Side-chain choices in a minibinder for a Halomonadaceae coiled-coil protein

The starting design is an 85-residue minibinder whose two helices lie against a coiled coil domain-containing protein from Halomonadaceae. Its first helix supplies most of the interface, setting nonpolar side chains along the target's helices, while the second adds packing and salt bridges alongside.

Target sequence: MSQRDEFIEEMKARLDEWNAEIDKLTAQARQASDEARVKYHEDIERLKQRQAETQQRLDELRHASEEAWDTVRQGMDDSWELMRKAFRDASSRFK

Starting binder sequence: SEEAKQKAREEKMFAILSFANRALDDFLDMLDLSAKLLKKSDESDDEDKEEVKKELKKEFKKEKKKIKKKIKKYQKEVDKAAAKL

Predicted complex (target, then binder):
């Protein structure tokens, strides 16, 4: 398995961990009003669709040349870490 | 008040879900940029590869700055909702 394939699989695993965080929010949504539950359902379904699109895009990058890959990898990793840290911090404020 | 607390929790949940959706949109934009720049690199001559790599780094740095600003904005929206609890 190439370094590119390993990073793509790692990013997919990170998306699965993000999904687990979203599943916790879904469980909390069961206590919401009927009106709020409808809106949560729509946002959660959109998020699941975006997760699937993100995984598909990652698979498409497998064919990229090795020469540019390291630069792209660093950019994606940096962007993900910014998102993840901010999301974790935001989510902790609900507790 | 109990109803006010429930509405604040609902608003906070909306902010978190909105954060997640917009953050993934931004990441998808980064993936699309990556695909375009990788294709450009693949089409370049060997002599130009190093210059194309420098241009790629510039474009990713610029895009990362944009995402960072957006994420700070999303975080402020969550902080506003959290302050109501």
């Amino acid at each position: 398995m190439s370094q590119r394939d390993e990073f793509i699989e790692e990013m997919k695993a990170r998306l699965d961990e993000w999904n687990a965080e979203i599943d916790k929010l879904t469980a909390q949504a069961r206590q919401a009003s009927d009106e709020a539950r409808v809106k949560y359902h729509e946002d959660i379904e959109r998020l699941k669709q975006r997760q699937a699109e993100t995984q598909q895009r990652l698979d498409e990058l497998r064919h990229a040349s090795e020469e540019a890959w390291d630069t792209v990898r660093q950019g994606m990793d940096d962007s993900w870490e910014l998102m993840r840290k901010a999301f974790r911090d935001a989510s902790s404020r609900f507790k | 008040s109990e109803e006010a607390k429930q509405k604040a929790r609902e608003e906070k949940m909306f902010a978190i879900l909105s954060f997640a959706n917009r953050a993934l949109d931004d990441f998808l934009d980064m993936l699309d940029l990556s695909a375009k720049l990788l294709k450009k690199s693949d089409e370049s001559d060997d002599e130009d590869k190093e210059e194309v790599k420098k241009e790629l780094k510039k474009e990713f740095k610029k895009e990362k700055k944009k995402i960072k600003k957006k994420i700070k904005k999303y975080q402020k929206e969550v902080d506003k909702a959290a302050a109501k609890l």

All structures and outcomes here come from computation, so each verdict reflects a predicted interface and not a measured affinity. Substitutions always refer to the binder.

What happens when p.Glu10Asp shortens an acidic side chain early in the first helix?

Result: The substitution is predicted to be tolerated, and the starting design stays. Asp10 still touches target Ala36 but loses glutamate's contact with Ala32 and hydrogen bonds to Ser33 and Tyr40, suggesting that these add little.

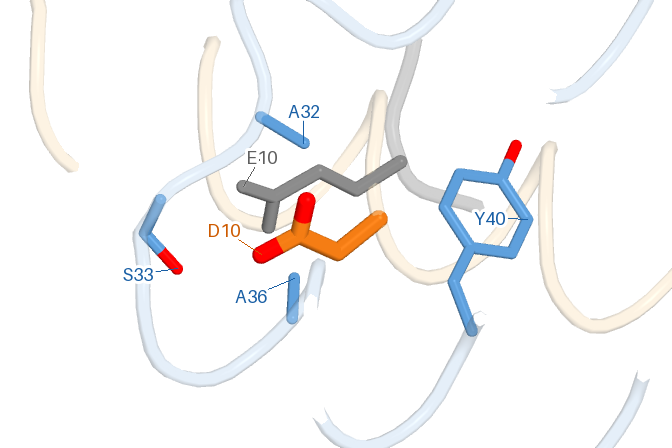
The p.Glu10Asp site, with the old side chain gray, the new one orange, and target Ala32, Ser33, Ala36 and Tyr40 blue. In every panel, a dashed line is a polar contact in that particular model; the text goes by what most predictions agree on, which may be fewer bonds.

How does p.Asp79Ile, which removes a charge late in the second helix, fare?

Result: The modelled interaction gets stronger, and Ile79 is carried forward. A salt bridge to target Arg93 gives way to packing against Phe94, while binder Met13 and Leu17 reach target Thr26. The benefit may lie in this wider adjustment as much as in isoleucine itself.

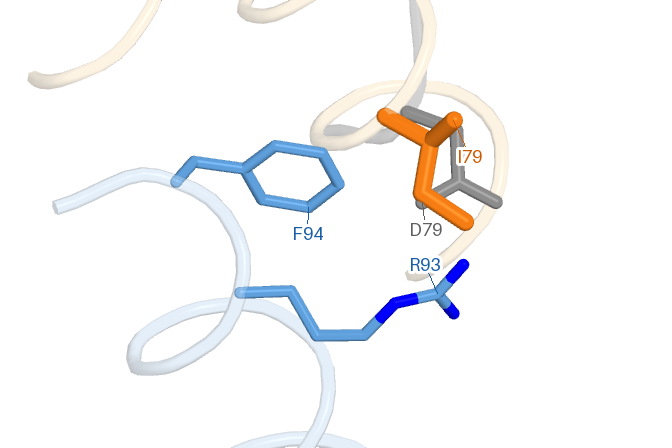
Substitution p.Asp79Ile beside target Arg93 and Phe94.

What does p.Phe14Trp/p.Leu17Phe/p.Phe19Val/p.Asn21Ile do to the first helix's fit?

Result: This variant is predicted to bind worse and is dropped. The larger rings at 14 and 17 remain against target Tyr40, but Val19 loses target Phe87, and Ile21 gives up asparagine's hydrogen bonds to the target backbone at Asp43 and Leu47. Either loss could contribute.

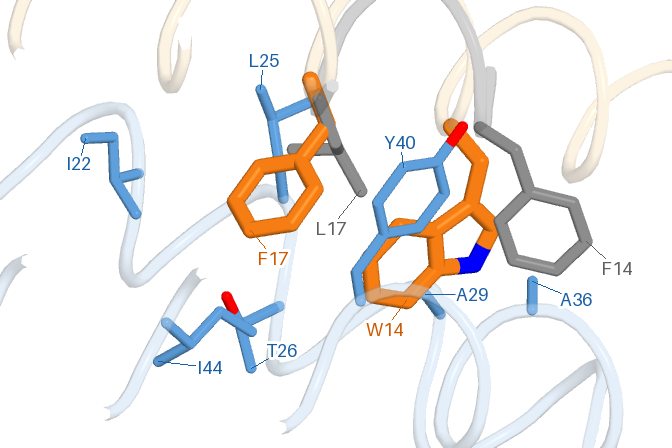
Substitutions p.Leu17Phe and p.Phe14Trp near target Leu25, Ala36 and Tyr40, with the old binder overlaid on the new pose.

In the second helix, what follows from p.Ile67Ser/p.Gln75Val?

Result: The variant comes out far behind in the prediction and is discarded. Val75 touches target Ala86 without glutamine's hydrogen bond to its backbone. Position 67 only grazes the target either way, so the contacts hardly explain so large a drop. Serine might undermine the binder's own core, and neither new residue favors a helix.

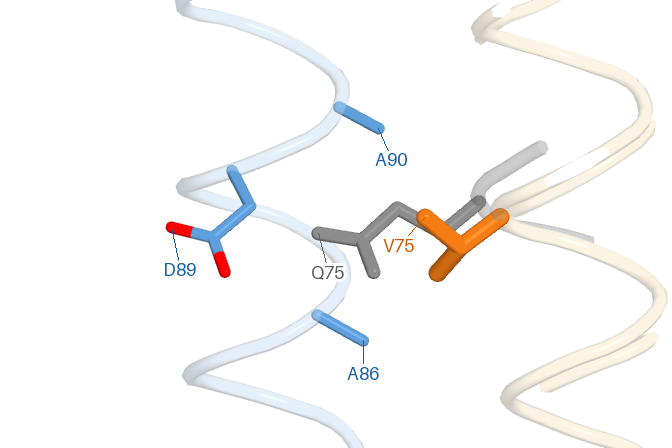
Substitution p.Gln75Val with target Ala86, Asp89 and Ala90.

What if two lysines are replaced, in p.Lys12Leu/p.Lys68Tyr?

Result: The pair is predicted to be advantageous and joins the best design so far. Leu12 stays against target Phe94 without lysine's hydrogen bond to the backbone, and Tyr68 stays against target Leu82. Binder Arg9 and Met13 also reach Phe94. Uncharged side chains plausibly suit these nonpolar partners, though neither substitution is tested alone.

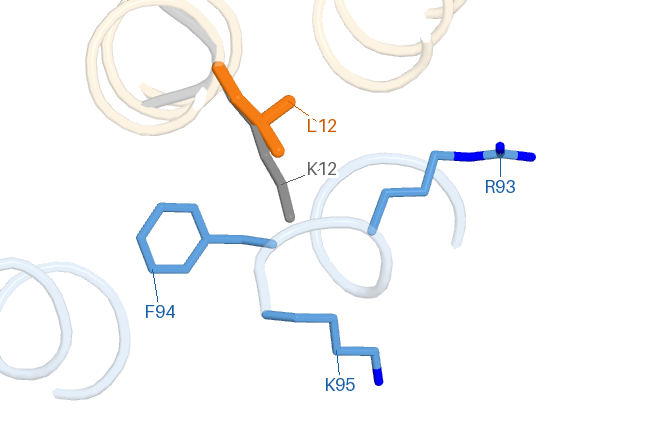
Substitution p.Lys12Leu near target Arg93, Phe94 and Lys95.

Does returning to aspartate with p.Ile79Asp matter now?

Result: The prediction is essentially unchanged, and Ile79 stays. By this point isoleucine rests against target Arg93, and aspartate restores the salt bridge to it. Arginine offers both a hydrocarbon stem and a charged tip, which may make either partner adequate in this background.

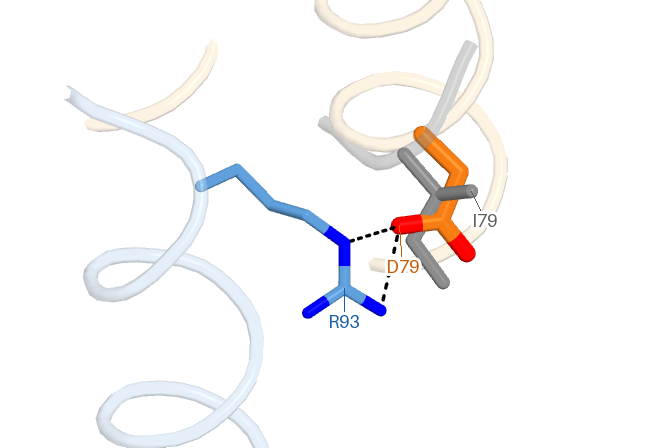
Substitution p.Ile79Asp facing target Arg93.

Farther along the first helix, how does p.Leu24Met/p.Leu28Gln/p.Ser41Tyr compare?

Result: It comes out ahead in the prediction, and all three substitutions are kept. Flexible Met24 trades target Leu47 and Gln51 for Leu15 and Trp80. Gln28 adds hydrogen bonds to target Glu53, Thr54 and the Arg50 backbone. Where serine scarcely reached, Tyr41 lies against target Glu67 and Ala68 and hydrogen-bonds to the former. Any of these could supply the gain.

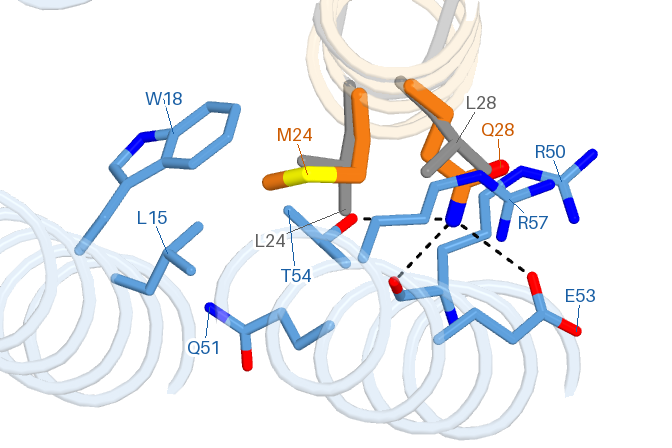
Substitutions p.Leu24Met and p.Leu28Gln among target Leu15, Trp18, Arg50, Glu53 and Thr54.

What comes of changing both helices with p.Glu10Trp/p.Gln28Ile/p.Leu56Met/p.Phe60Val?

Result: The variant is predicted to bind better and becomes the best design so far. Trp10 gives up hydrogen bonds to target Ser33 but spreads onto Gln28, Ala29 and Phe94. Ile28 also sheds hydrogen bonds, packing against target Arg50, Thr54 and Arg57. Met56 meets target Thr71 more fully, and Val60 keeps target Val72 while losing Gly75. Improved nonpolar packing is a plausible shared cause.

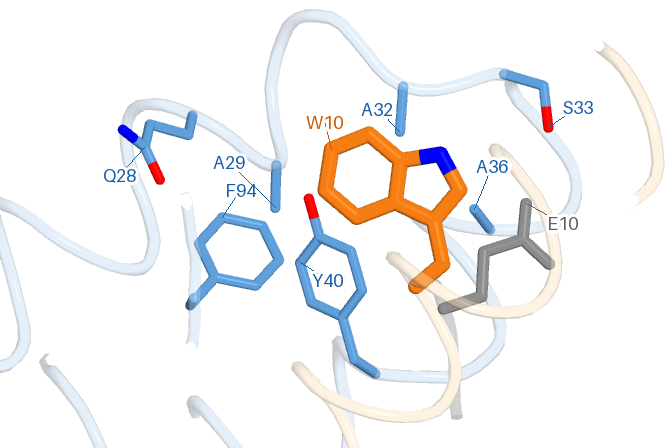
Substitution p.Glu10Trp with target Gln28, Ala29, Ser33 and Phe94.

What is the effect of p.Lys57Gln alone, in the second helix?

Result: The modelled interaction holds steady, and Lys57 remains. Both side chains merely brush target Thr71, so the charge at this peripheral position seems unimportant.

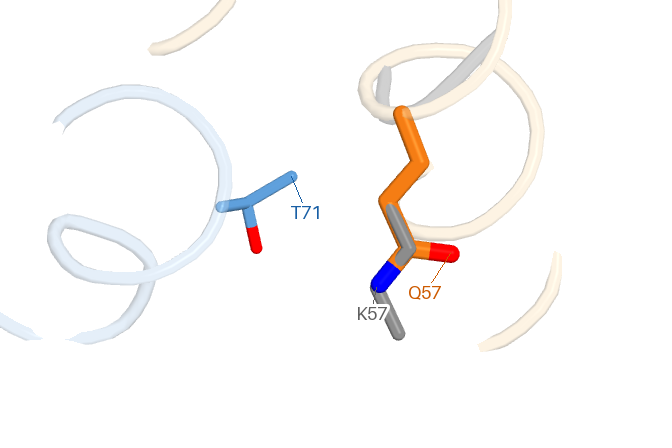
Substitution p.Lys57Gln beside target Thr71.

How does the interface respond to p.Met13Arg/p.Ala23Val/p.Ile28Ser in the first helix?

Result: The modelled interaction gets weaker, so none is kept. Arg13 leaves target Leu25 for Tyr40, and little Ser28 hydrogen-bonds to target Arg57 but loses Arg50 and Thr54. Val23 adds target Trp18. Lost nonpolar coverage may outweigh the new contacts.

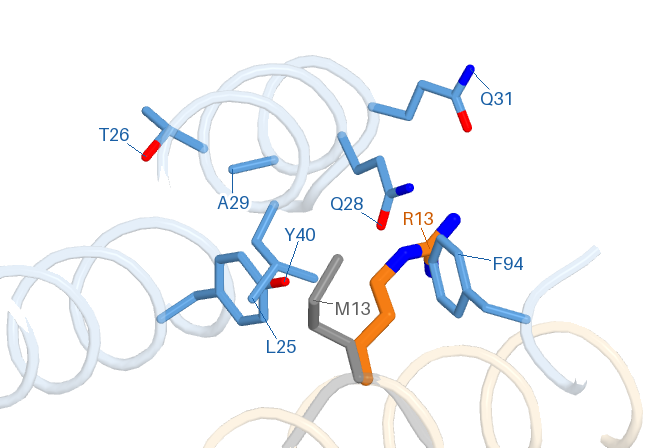
Substitution p.Met13Arg near target Leu25, Tyr40 and Phe94.

What about two tyrosines in that helix, p.Met24Tyr/p.Leu37Tyr?

Result: Together they are predicted to be damaging and are set aside. Tyr24 gains a hydrogen bond to target Asn19 but loses methionine's contacts with Thr54 and Trp80. Tyr37 finds no lasting partner, whereas leucine touched target Val72. Rigid rings may fit one or both sites poorly.

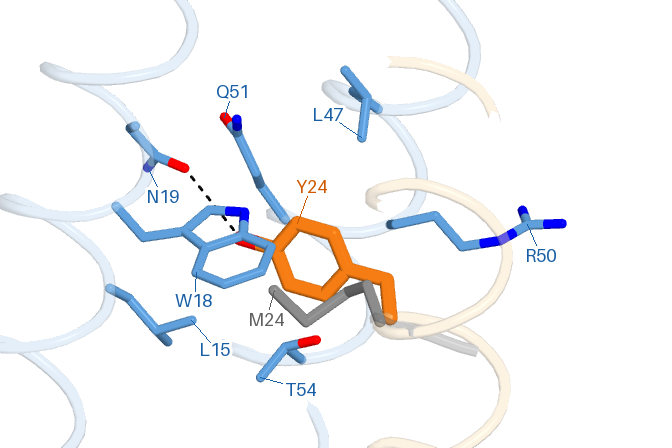
Substitution p.Met24Tyr among target Leu15, Trp18, Asn19 and Thr54.

Where does p.Trp10Glu/p.Tyr68Lys/p.Ile79Asp/p.Leu85Gln leave the design?

Result: It comes out about level in the prediction and is not adopted. Glu10 recovers hydrogen bonds to target Ser33, Lys68 still meets target Leu82, and Asp79 pairs with target Arg93, which the terminal Gln85 only skims. These positions appear to accept polar residues, which cautions against crediting Trp10 or Tyr68 for the earlier gains.

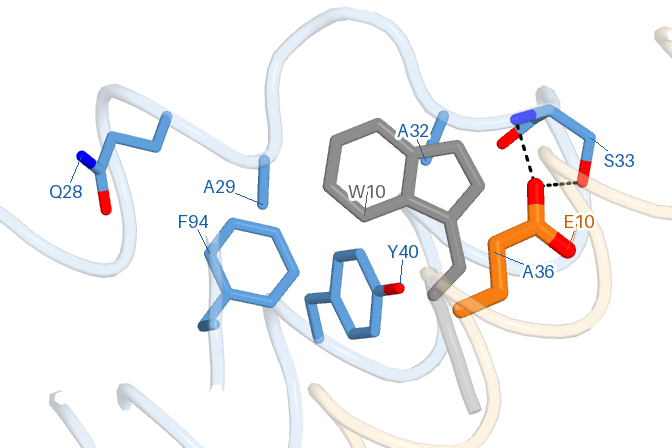
Substitution p.Trp10Glu with target Ala32, Ser33, Ala36 and Tyr40.

How does p.Trp10Phe/p.Phe19Trp/p.Asn21Glu/p.Tyr41Gln, spread along the first helix, perform?

Result: Predicted binding is worse, and the best design so far stands. Phe10 covers less of the target, Gln41 loses target Glu67, and Trp19 adds target Trp18. Glu21 forms salt bridges with target Arg46 and Arg50 but forfeits asparagine's hydrogen bonds to the backbone. The new charge pairs apparently cannot offset the combined disruption.

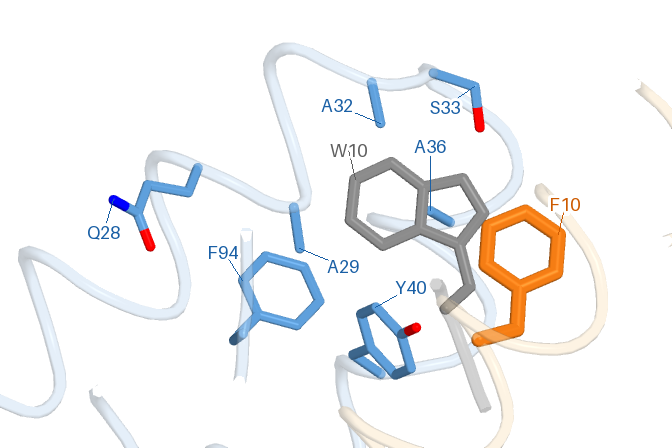
Substitution p.Trp10Phe near target Ala36, Tyr40 and Phe94.

What happens at opposite ends of that helix with p.Trp10Gln/p.Tyr41Ile?

Result: The pair is predicted to be tolerated, without being carried forward. Gln10 keeps target Ala32 and Ala36 and hydrogen-bonds to Ser33, while Ile41 touches target Glu67 without tyrosine's hydrogen bond. Neither aromatic ring seems essential.

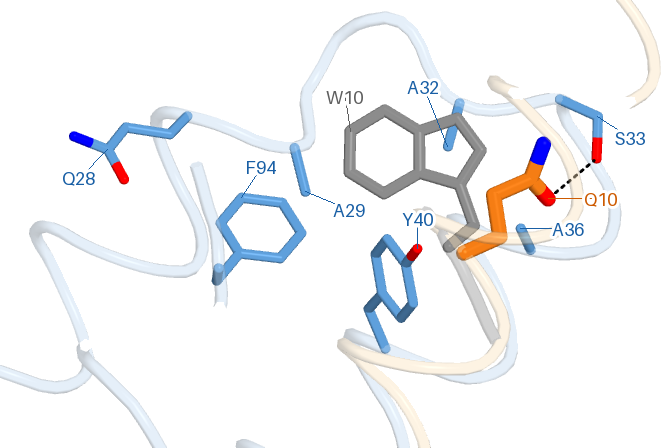
Substitution p.Trp10Gln beside target Ala32, Ser33 and Ala36.

What if p.Ala20Phe/p.Met56His puts a new ring on each helix?

Result: This variant falls behind in the prediction and is dropped. Phe20 retains target Trp18 and Phe87 and adds Leu25 and Leu47, but binder Ile16 loses target Leu25 and Ser91. His56 hardly reaches target Thr71. The bulk at 20 may displace neighboring packing, although histidine could share the blame.

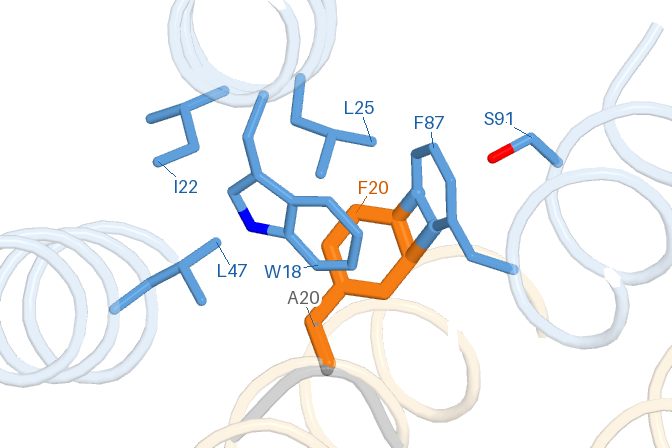
Substitution p.Ala20Phe among target Trp18, Leu25, Leu47 and Phe87.

How does the first helix fare with p.Trp10Met/p.Met24Asp/p.Phe27Ile?

Result: The modelled interaction gets much weaker, and the variant is rejected. Asp24 hydrogen-bonds to target Trp18 but loses Leu15, Thr54 and Trp80. Ile27 keeps only target Trp80 and Met83 from phenylalanine's broad footprint, and Met10 also covers less. Since position 10 accepts varied residues, the likelier causes are a charge in nonpolar surroundings at 24 and unfilled space at 27.

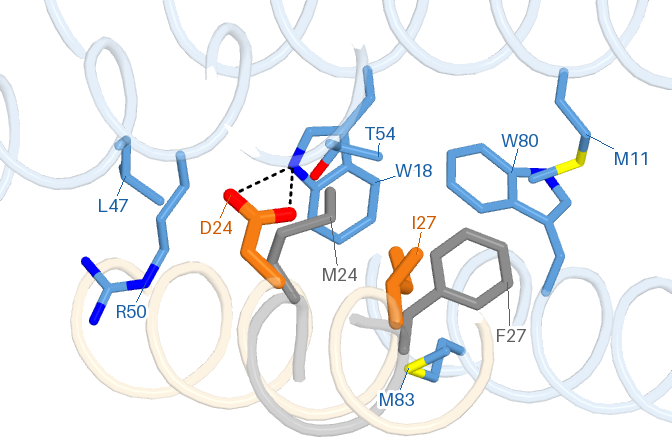
Substitutions p.Met24Asp and p.Phe27Ile with target Met11, Trp18, Trp80 and Met83.

What does moving a ring one helical turn and lengthening an acid, p.Phe27Leu/p.Leu31Phe/p.Asp32Glu, do?

Result: The combination is predicted to be damaging and is not kept. Leu27 loses target Met11, Thr54, Met76 and Met83, though Phe31 picks up Met11 and Thr54. Glu32 preserves the salt bridge to target Arg57 but approaches the like-charged Glu53. Both poorer filling at 27 and repulsion may contribute.

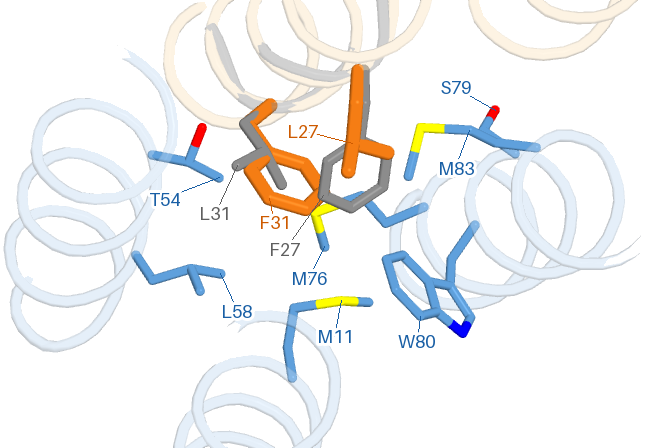
Substitutions p.Phe27Leu and p.Leu31Phe among target Met11, Thr54, Met76 and Trp80.

The best design overall is predicted to bind far better than the start, with a confidently modelled interface. Relative to the start, it carries p.Glu10Trp/p.Lys12Leu/p.Leu24Met/p.Leu28Ile/p.Ser41Tyr/p.Leu56Met/p.Phe60Val/p.Lys68Tyr/p.Asp79Ile.

Final binder sequence: SEEAKQKARWELMFAILSFANRAMDDFIDMLDLSAKLLKKYDESDDEDKEEVKKEMKKEVKKEKKKIYKKIKKYQKEVIKAAAKL

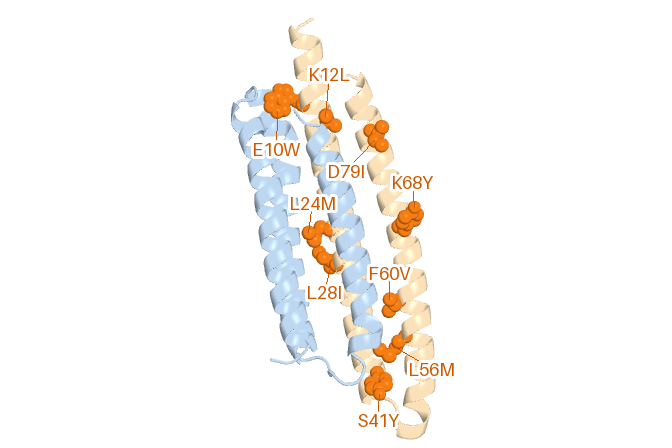
The final complex, with the target pale blue, the binder pale orange and side chains that differ from the start as orange spheres.

For this target, the predictions favor a long, closely fitted nonpolar face on the binder's first helix, although most positional preferences are inferred from grouped substitutions. At its center, flexible Met24 reaches target Leu15, Trp18 and Trp80, and aromatic Phe27 fills the space by target Met11, Met76 and Met83. Around them, the favored binder has a small residue at 20, nonpolar side chains at 12, 13 and 28, and phenylalanine at 19. It also keeps Asn21 for hydrogen bonds to the target backbone, Asp32 opposite target Arg57, and Ile67 and Gln75 in the second helix.

Binder positions 10, 41, 57, 68 and 79 appear more permissive. The predictions argue against charge or a rigid ring at 24, a smaller side chain at 27, bulk at 20, and new polar contacts bought at the expense of central packing.